The target was a bacterial N-acylneuraminate cytidylyltransferase.

Target sequence: MIPAERMICPGWQESRMSRIAVIPARGGSKGIPKKNLALLQGQPMISYTIHAARQSGLFDGILVSSDDPEILDYAMGCGVLGVQRPAELARDDSPTEPTVLHAMDWWAEAQRSEPEVVCLLQPTSPLRTSRDILDAEKLFTQCGADSLLSVTEKREFHWRVDGGRAIPAWDISHRPRRQKLEPIYVENGAIYITRSPIYREQKNRLGGKMVLYPMPPERSVDIDEPFDLRLAEGLLHSQGIQS

Starting minibinder sequence: MALEDMQLEALEYVKANPDMSKEDYRKALRKIAKDFAKKNLSIPKKIFLEQAEVVLQVFLRVKERNQ

Predicted starting complex, target first:
């Protein structure tokens, strides 16, 4: 016979790190009008990020931060939190970190506790999946990271210009085969996982012990122009990801 | 989540009752918020009330654009 107190073992229910997802989605956009609500396979682009966050099961709250009432209406209708973004944080030149800090402040006041981990999920990466979020979080935890960013590996012959001079990043007297090049990791904007003290102390999504989460190119599409939507639709179809 | 549920219930209410005055919407949504606050003491009542106002403003702005 198991007593009721035995069924609630202290060690089994010790606090886990509280986690929130922040999905910044302002109404203004330059390449695609109302980009976050533009249709991708018949669904608003932002819905892919909302769905991935929900399906991961990781978050105590999923916060869509927007100045746009249509985006807030959509998010609240999906059953996630619509957080009204102050207009001064929604200008074309506004950095993302103040928006994340605003969402953290809102959450901390509402829950009377600081979120311990914040996951920034940009809706312009609609092909990042719930599995990507889960695997990134697992890596973050296993490495004891303070921040994590998703990246794509590149092996390319890079050049830069300095004072009008062309400068190669490789030895031109001995051109290597592409697979022999030293890789460069390019952040793809899809996932940032950050301990809250990094945001509070450094006002930055990145800091402390930083870890890279590699993603394949086909899940790393960033939506800026109408062609990007067509590319994303083709990739969703070829991968059997249709709703 | 109490806040997500309150936002959704409030939004469903205003969409189901499209012809109320702004004052009547606010009164109804504040009642919804207060009922949630009574059931969810860990969240400050003012947060529920502020979110009820957010839902109202969202609804009115979307309704205006669609007319």
């Amino acid at each position: 016979m198991i007593p009721a107190e035995r069924m609630i073992c202290p060690g089994w229910q010790e606090s886990r790190m509280s986690r929130i997802a922040v999905i910044p989605a302002r109404g203004g956009s330059k390449g695609i009008p109302k980009k976050n609500l533009a249709l991708l396979q018949g669904q608003p682009m932002i819905s892919y990020t909302i769905h991935a966050a929900r399906q991961s099961g990781l978050f105590d709250g999923i916060l869509v931060s927007s100045d746009d009432p249509e985006i807030l209406d959509y998010a609240m209708g999906c059953g996630v939190l619509g957080v009204q973004r102050p207009a001064e944080l929604a200008r074309d030149d506004s950095p993302t970190e103040p928006t994340v800090l605003h969402a953290m402040d809102w959450w901390a006041e509402a829950q009377r506790s600081e979120p311990e981990v914040v996951c920034l999920l940009q809706p312009t990466s609609p092909l990042r999946t719930s599995r990507d979020i889960l695997d990134a979080e697992k890596l973050f935890t296993q490495c004891g990271a303070d921040s994590l960013l998703s990246v794509t590996e590149k092996r390319e012959f890079h050049w830069r210009v300095d004072g009008g001079r062309a400068i190669p990043a490789w030895d031109i007297s001995h051109r290597p085969r592409r697979q022999k090049l030293e890789p460069i990791y390019v952040e793809n904007g899809a996932i940032y996982i950050t301990r809250s003290p990094i945001y509070r102390e450094q006002k930055n999504r990145l800091g402390g012990k930083m870890v890279l989460y590699p993603m394949p190119p086909e899940r790393s599409v960033d939506i800026d122009e109408p062609f990007d939507l067509r590319l994303a639709e083709g990739l969703l179809h070829s991968q059997g990801i249709q709703s | 989540m109490a806040l997500e549920d309150m936002q959704l219930e409030a939004l469903e209410y205003v969409k189901a009752n499209p012809d109320m005055s702004k004052e009547d919407y606010r009164k109804a949504l504040r009642k919804i918020a207060k009922d949630f606050a009574k059931k969810n003491l860990s969240i400050p009542k003012k947060i529920f009330l502020e979110q009820a106002e957010v839902v109202l403003q969202v609804f009115l702005r979307v309704k205006e654009r669609n007319q």

The structures and binding effects described here, however plausible, were computed and not measured.

## Variant 1: M1→I/L3→F

The starting binder was the first parent. Its M1, ahead of helix 1, lay against target D60 and W107, and its L3, in helix 1, rested on target W106. Note on M1→I/L3→F: predicted binding went down sharply. The binder adopted a different pose, with I1 at target Q84 and F3 against target L72, M76 and G82. Both positions had left their tryptophans, though neither swap could be blamed alone.

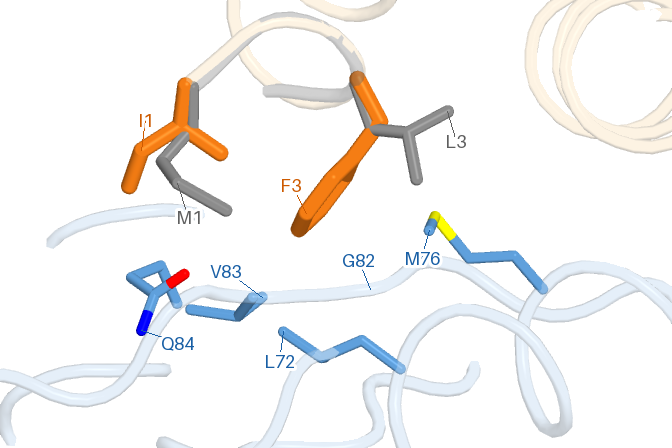
M1→I/L3→F near target L72, M76, G82, V83 and Q84, with the old binder laid onto the new pose, old side chains gray, new ones orange and target residues blue. Here and below, any dashes link polar atoms that lie close in one sampled model; only those that persist from model to model count as bonds in the text.

## Variant 2: Q7→S/I47→L

Binder Q7, in helix 1, touched target M76 and L81 and hydrogen-bonded to the backbone of G82. Binder I47, in helix 3, met target E109 and A110. Variant Q7→S/I47→L, modelled against the target, showed a large loss in affinity. No reliable pose emerged. Serine may have been too short for the backbone bond, but leucine's different branching could also have mattered.

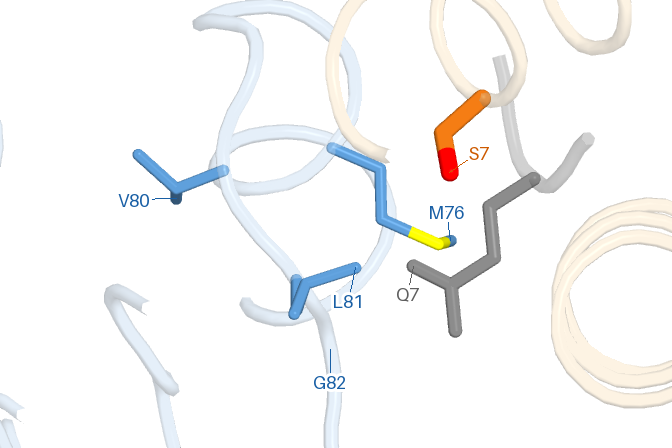
Q7→S, shown with target M76, V80, L81 and G82.

## Variant 3: L11→D

Binder L11, in helix 1, leaned on target M76. The predicted consequence of L11→D was greatly weakened binding. The new aspartate sat close to target D73, and repulsion between the two carboxylates was the likely cost. Binder Q7 and Q51 gained hydrogen bonds to the target backbone at V80 and G82, respectively, but Q51 left target W106 and binder E4 left target G79.

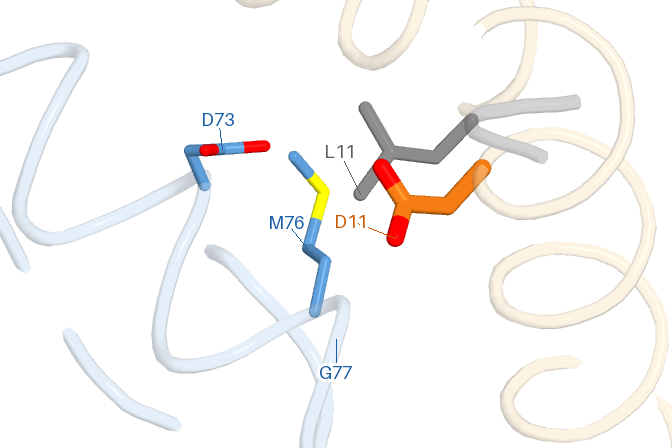
L11→D, shown with target D73, M76 and G77.

## Variant 4: L3→I/Q51→H

Binder L3 and Q51, from helices 1 and 3, both rested on target W106. Note on L3→I/Q51→H: computed binding fell steeply. The binder could not be placed with confidence. Isoleucine branches closer to the backbone than leucine, and histidine is stiffer than glutamine, so either might have fitted the tryptophan poorly.

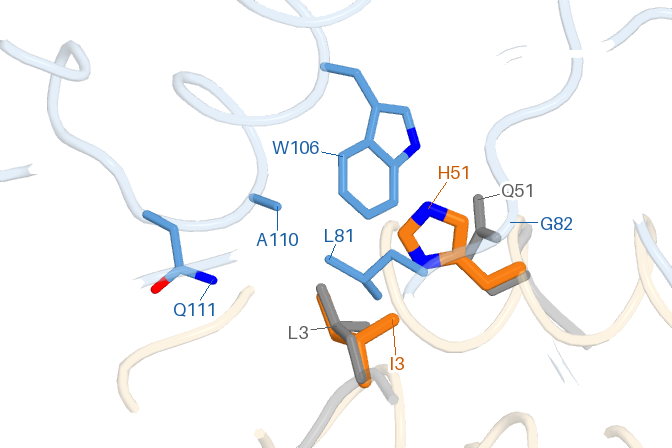
L3→I/Q51→H near target L81, G82, W106, A110 and Q111, with the variant laid onto the parent's pose.

## Variant 5: Q7→Y/K15→R

Binder Q7 bonded to the target backbone at G82, between contacts with M76 and L81, while binder K15 formed a salt bridge with target D73. Variant Q7→Y/K15→R gave a large loss in predicted affinity, and its pose was uncertain. Since arginine kept the positive charge, replacing a slender amide with a bulky ring seemed the likelier problem, although the swaps were not separated.

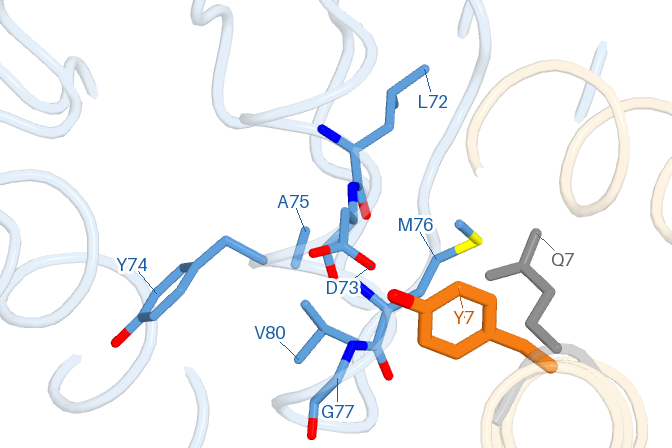
Q7→Y near target L72 through G77 and V80, with the variant laid onto the parent's pose.

## Variant 6: P44→Y

Binder P44, in the loop before helix 3, sat against target A110 and R112. The modelled consequence of P44→Y was much weaker binding. No dependable pose was found, leaving no new contacts to inspect. Proline is compact and restrains the backbone, so tyrosine may have loosened the loop or crowded this edge of the site.

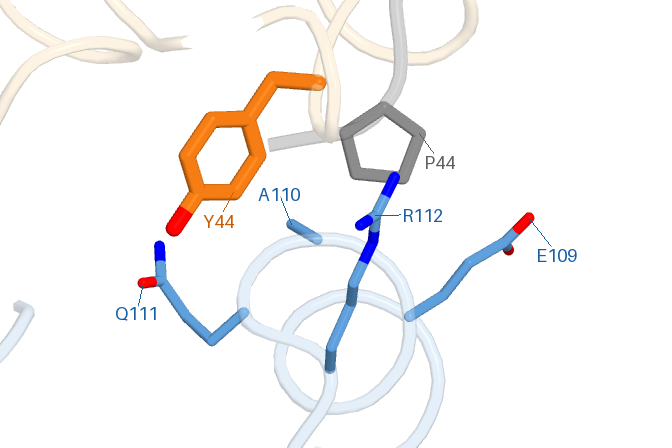
P44→Y near target E109, A110, Q111 and R112, with the variant laid onto the parent's pose.

## Variant 7: L3→F/L11→P

In the parent's first helix, L3 touched target W106 and L11 touched target M76. Note on L3→F/L11→P: expected binding went far down. The variant had no convincing placement on the target. Proline lacks the backbone NH that a helix needs and could have distorted helix 1, but L3→F had already appeared in another large loss and remained suspect too.

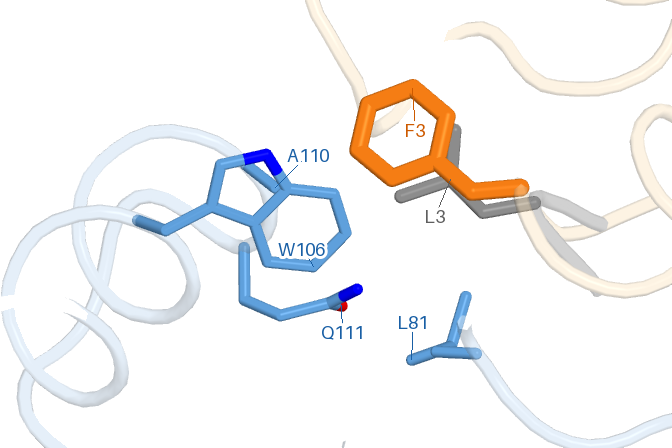
L3→F near target L81, W106, A110 and Q111, with the variant laid onto the parent's pose.

## Variant 8: L3→K

This swap changed only binder L3, the leucine against target W106. Variant L3→K, modelled against the target, showed a large loss in affinity. The pose shifted and K3 lay on target L81 instead. Binder M1, I47 and V55 lost their contacts with target W107, E109 and M76, respectively. Leucine's particular fit to W106 probably helped set the whole binder's position, which would also agree with the phenylalanine and isoleucine results.

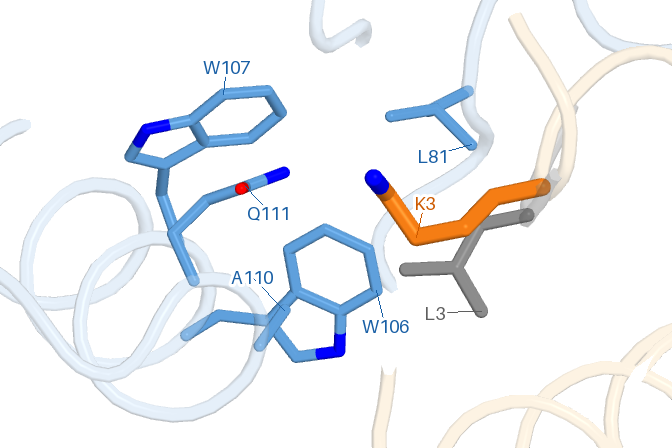
L3→K, shown with target L81, W106, W107, A110 and Q111.

## Variant 9: S42→T/P44→W

In the binder's loop, S42 only grazed target A110 and R112, while P44 rested against both. The predicted consequence of S42→T/P44→W was severely weakened binding. T42 made no lasting contact, and W44 merely brushed target A110 and Q111. Binder K46 lost its salt bridge to target E109, and binder I47 lost touch with that residue too. As with tyrosine, a large ring in place of proline may have unsettled the loop, though T42 could have contributed.

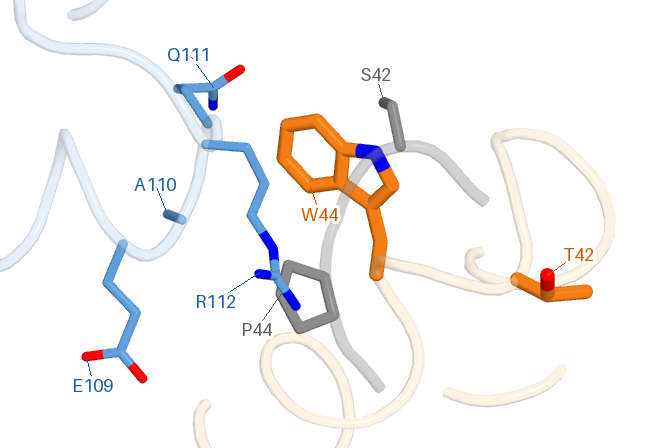
S42→T/P44→W, shown with target E109, A110, Q111 and R112.

## Variant 10: K38→R/I47→F

Binder K38, in helix 2, had no persistent target contact, and binder I47 lay against target E109 and A110. Note on K38→R/I47→F: predicted binding went up greatly, and this variant became the parent. R38 still made no lasting contact, whereas F47 kept isoleucine's partners and also reached target W106. The gain came even though binder K46 lost its salt bridge to target E109 and binder E4 left target G79. Aromatic contact with the tryptophan was the most plausible explanation, but neither swap was tested alone.

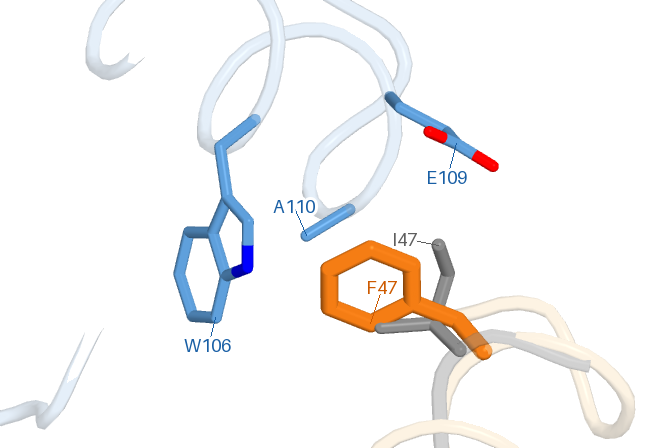
I47→F, shown with target W106, E109 and A110.

## Variant 11: V54→F

Binder V54, in helix 3, made only glancing contact with target Q84. Variant V54→F gave a gain in computed affinity and became the parent, carrying R38 and F47 forward. F54 spread across target L72 and M76 on a helix and G82, V83 and Q84 on a strand. Binder R61 also gained hydrogen bonds to target Q84 and the backbone of D67. The ring probably filled a largely nonpolar space that valine was too short to reach.

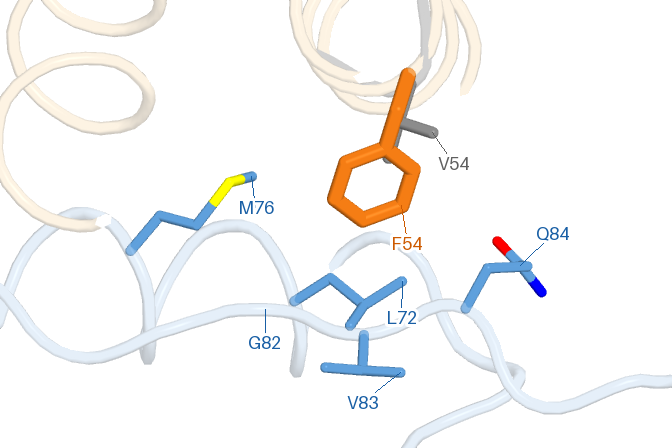
V54→F, shown with target L72, M76, G82, V83 and Q84.

## Variant 12: E4→F/F54→S

Binder E4, in helix 1, lay along target V80 and L81, and binder F54 covered the patch between target M76 and Q84. The expected consequence of E4→F/F54→S was greatly weakened binding. No trustworthy pose remained. A small polar serine would probably have left that patch uncovered, although the added bulk at binder position 4 may also have interfered.

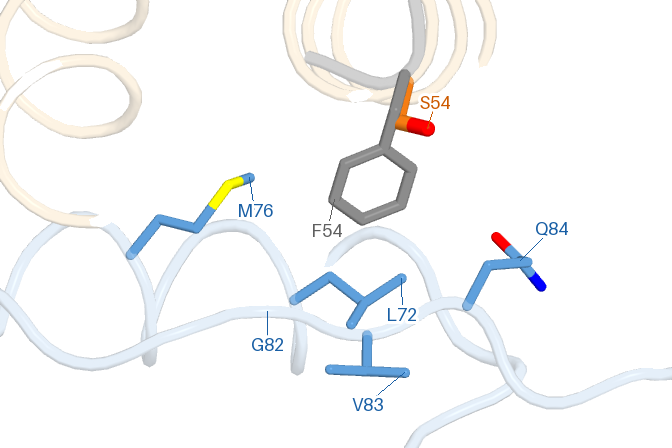
F54→S near target L72, M76, G82, V83 and Q84, with the variant laid onto the parent's pose.

## Variant 13: L41→Y

Binder L41, a loop residue, only skimmed target R112. Note on L41→Y: predicted binding stayed about where it was, and the parent was kept. Y41 skimmed the same arginine, while binder E4 and L11 picked up contacts with target G79 and D73, respectively. The position was probably too peripheral for a larger side chain to matter.

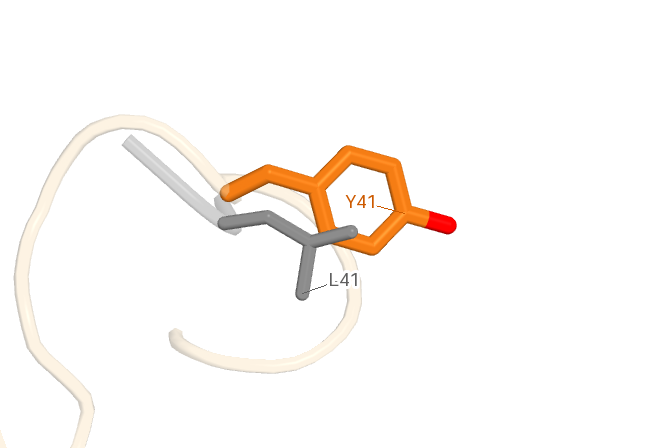
L41→Y, with no target residue close enough to be drawn.

## Variant 14: L8→Y

Binder L8, in helix 1, rested on target G77. Variant L8→Y, modelled against the target, showed essentially no change in affinity and was not carried forward. Y8 lay on the same glycine; binder L11 gained contact with target D73, and binder F54 lost target V83. Glycine leaves a shallow surface that either side chain could apparently cover.

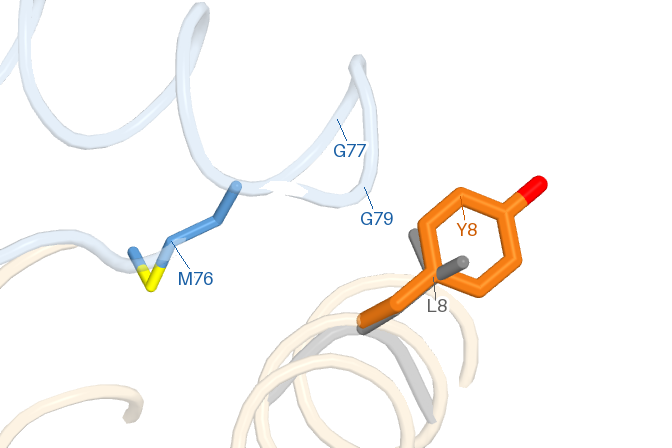
L8→Y, shown with target M76, G77 and G79.

## Variant 15: L11→A

In the parent, L11 still leaned on target M76. The predicted consequence of L11→A was roughly preserved binding, so the parent stayed. A11 scarcely reached the methionine, and binder E4 gained a hydrogen bond to the backbone of target I62. Leucine's bulk thus seemed dispensable in this parent, suggesting that the earlier aspartate had suffered more from its charge than its size.

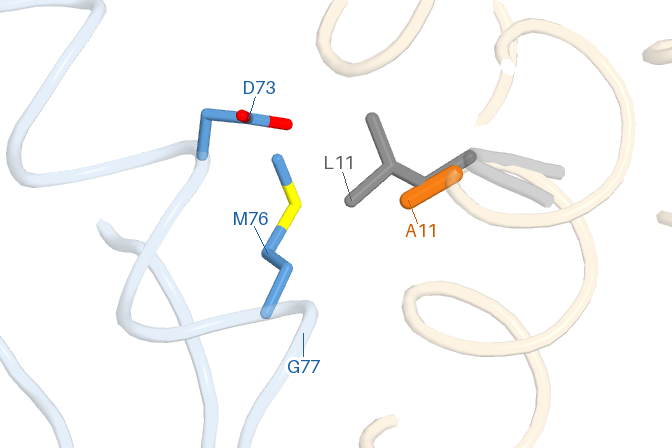
L11→A, shown with target D73, M76 and G77.

## Variant 16: F47→S/F54→T

Binder F47 met target W106, E109 and A110, while binder F54 spanned target L72, M76 and G82 through Q84. Note on F47→S/F54→T: computed binding dropped heavily. In a different pose, S47 brushed target G77, and T54 lay against target G79, V80 and L81, hydrogen-bonding to the G79 backbone. The small polar side chains presumably could not hold helix 3 where the rings had, though their separate effects were unknown.

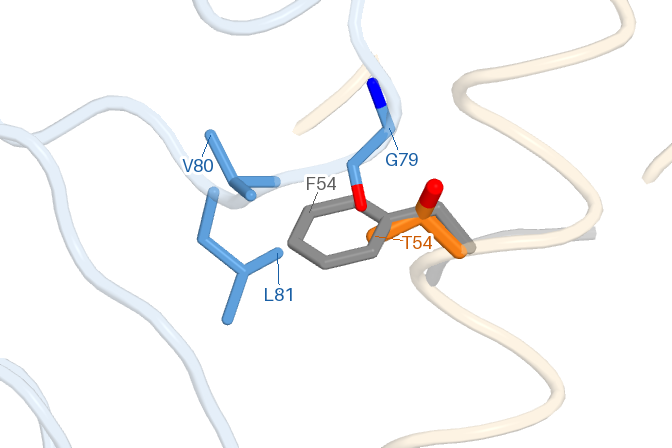
F54→T near target G79, V80 and L81, with the old binder laid onto the new pose.

## Variant 17: L11→R/R61→F

Binder L11 touched target M76. Binder R61, in helix 3, rested on target P69 and hydrogen-bonded to Q84 and the D67 backbone. Variant L11→R/R61→F gave a loss in predicted affinity, and the parent stood. R11 formed a salt bridge and a backbone hydrogen bond with target D73 and touched M76 and G77. F61 kept the P69 contact but had no hydrogen bond donor in its side chain. Binder R65 also lost its salt bridge to target D68 and its contact with P69. These losses probably outweighed whatever R11 offered, though neither swap was isolated.

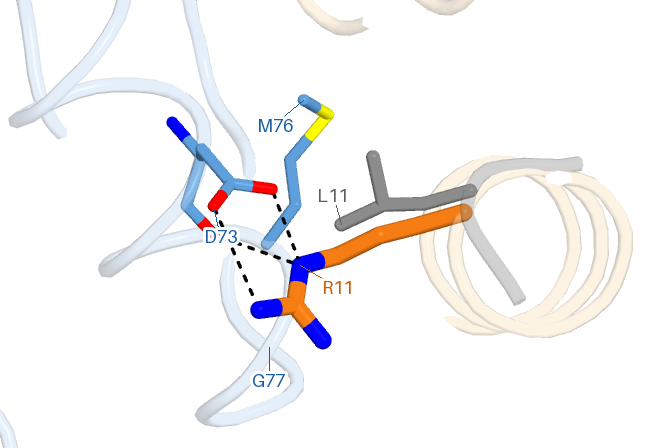
L11→R, shown with target D73, M76 and G77.

## What the target wanted

The best design was variant 11, carrying K38→R/I47→F/V54→F. It was predicted to bind far better than the start, with a confidently modelled interface.

Final binder sequence: MALEDMQLEALEYVKANPDMSKEDYRKALRKIAKDFARKNLSIPKKFFLEQAEFVLQVFLRVKERNQ

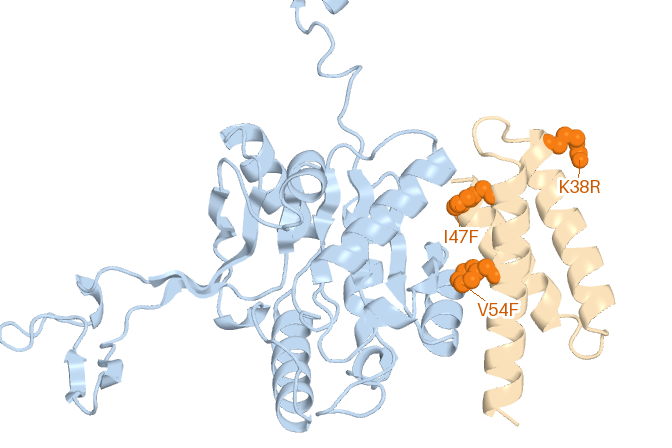
The whole final complex, with the target pale blue, the binder pale orange and side chains that differ from the start as orange spheres.

The predictions favored phenylalanines at two binder positions in helix 3: 47, against target W106, and 54, between the target's M76 helix and G82–Q84 strand. Position 54 had the more direct evidence, since F47 arrived with R38. Binder V55, V58 and V62 continued the nonpolar face along target P69 to M76, but were never varied.

Around that core, the predictions favored keeping binder L3 on target W106 and the compact P44 in the loop. They also supported, only through paired swaps, keeping the binder's Q7 for its bond to target G82, Q51 beside target W106, and R61 for its bonds to target D67 and Q84. The acidic target residues D68, E70 and D73 were met by positive binder side chains, R65 and K15.

Binder positions 8 and 41 tolerated tyrosine and position 11 tolerated alanine, all without predicted gain. The changes to avoid, by these predictions, were a negative charge at binder position 11 near target D73, lysine at 3 and large rings at 44, and probably also proline within helix 1 and small polar residues at 47 and 54.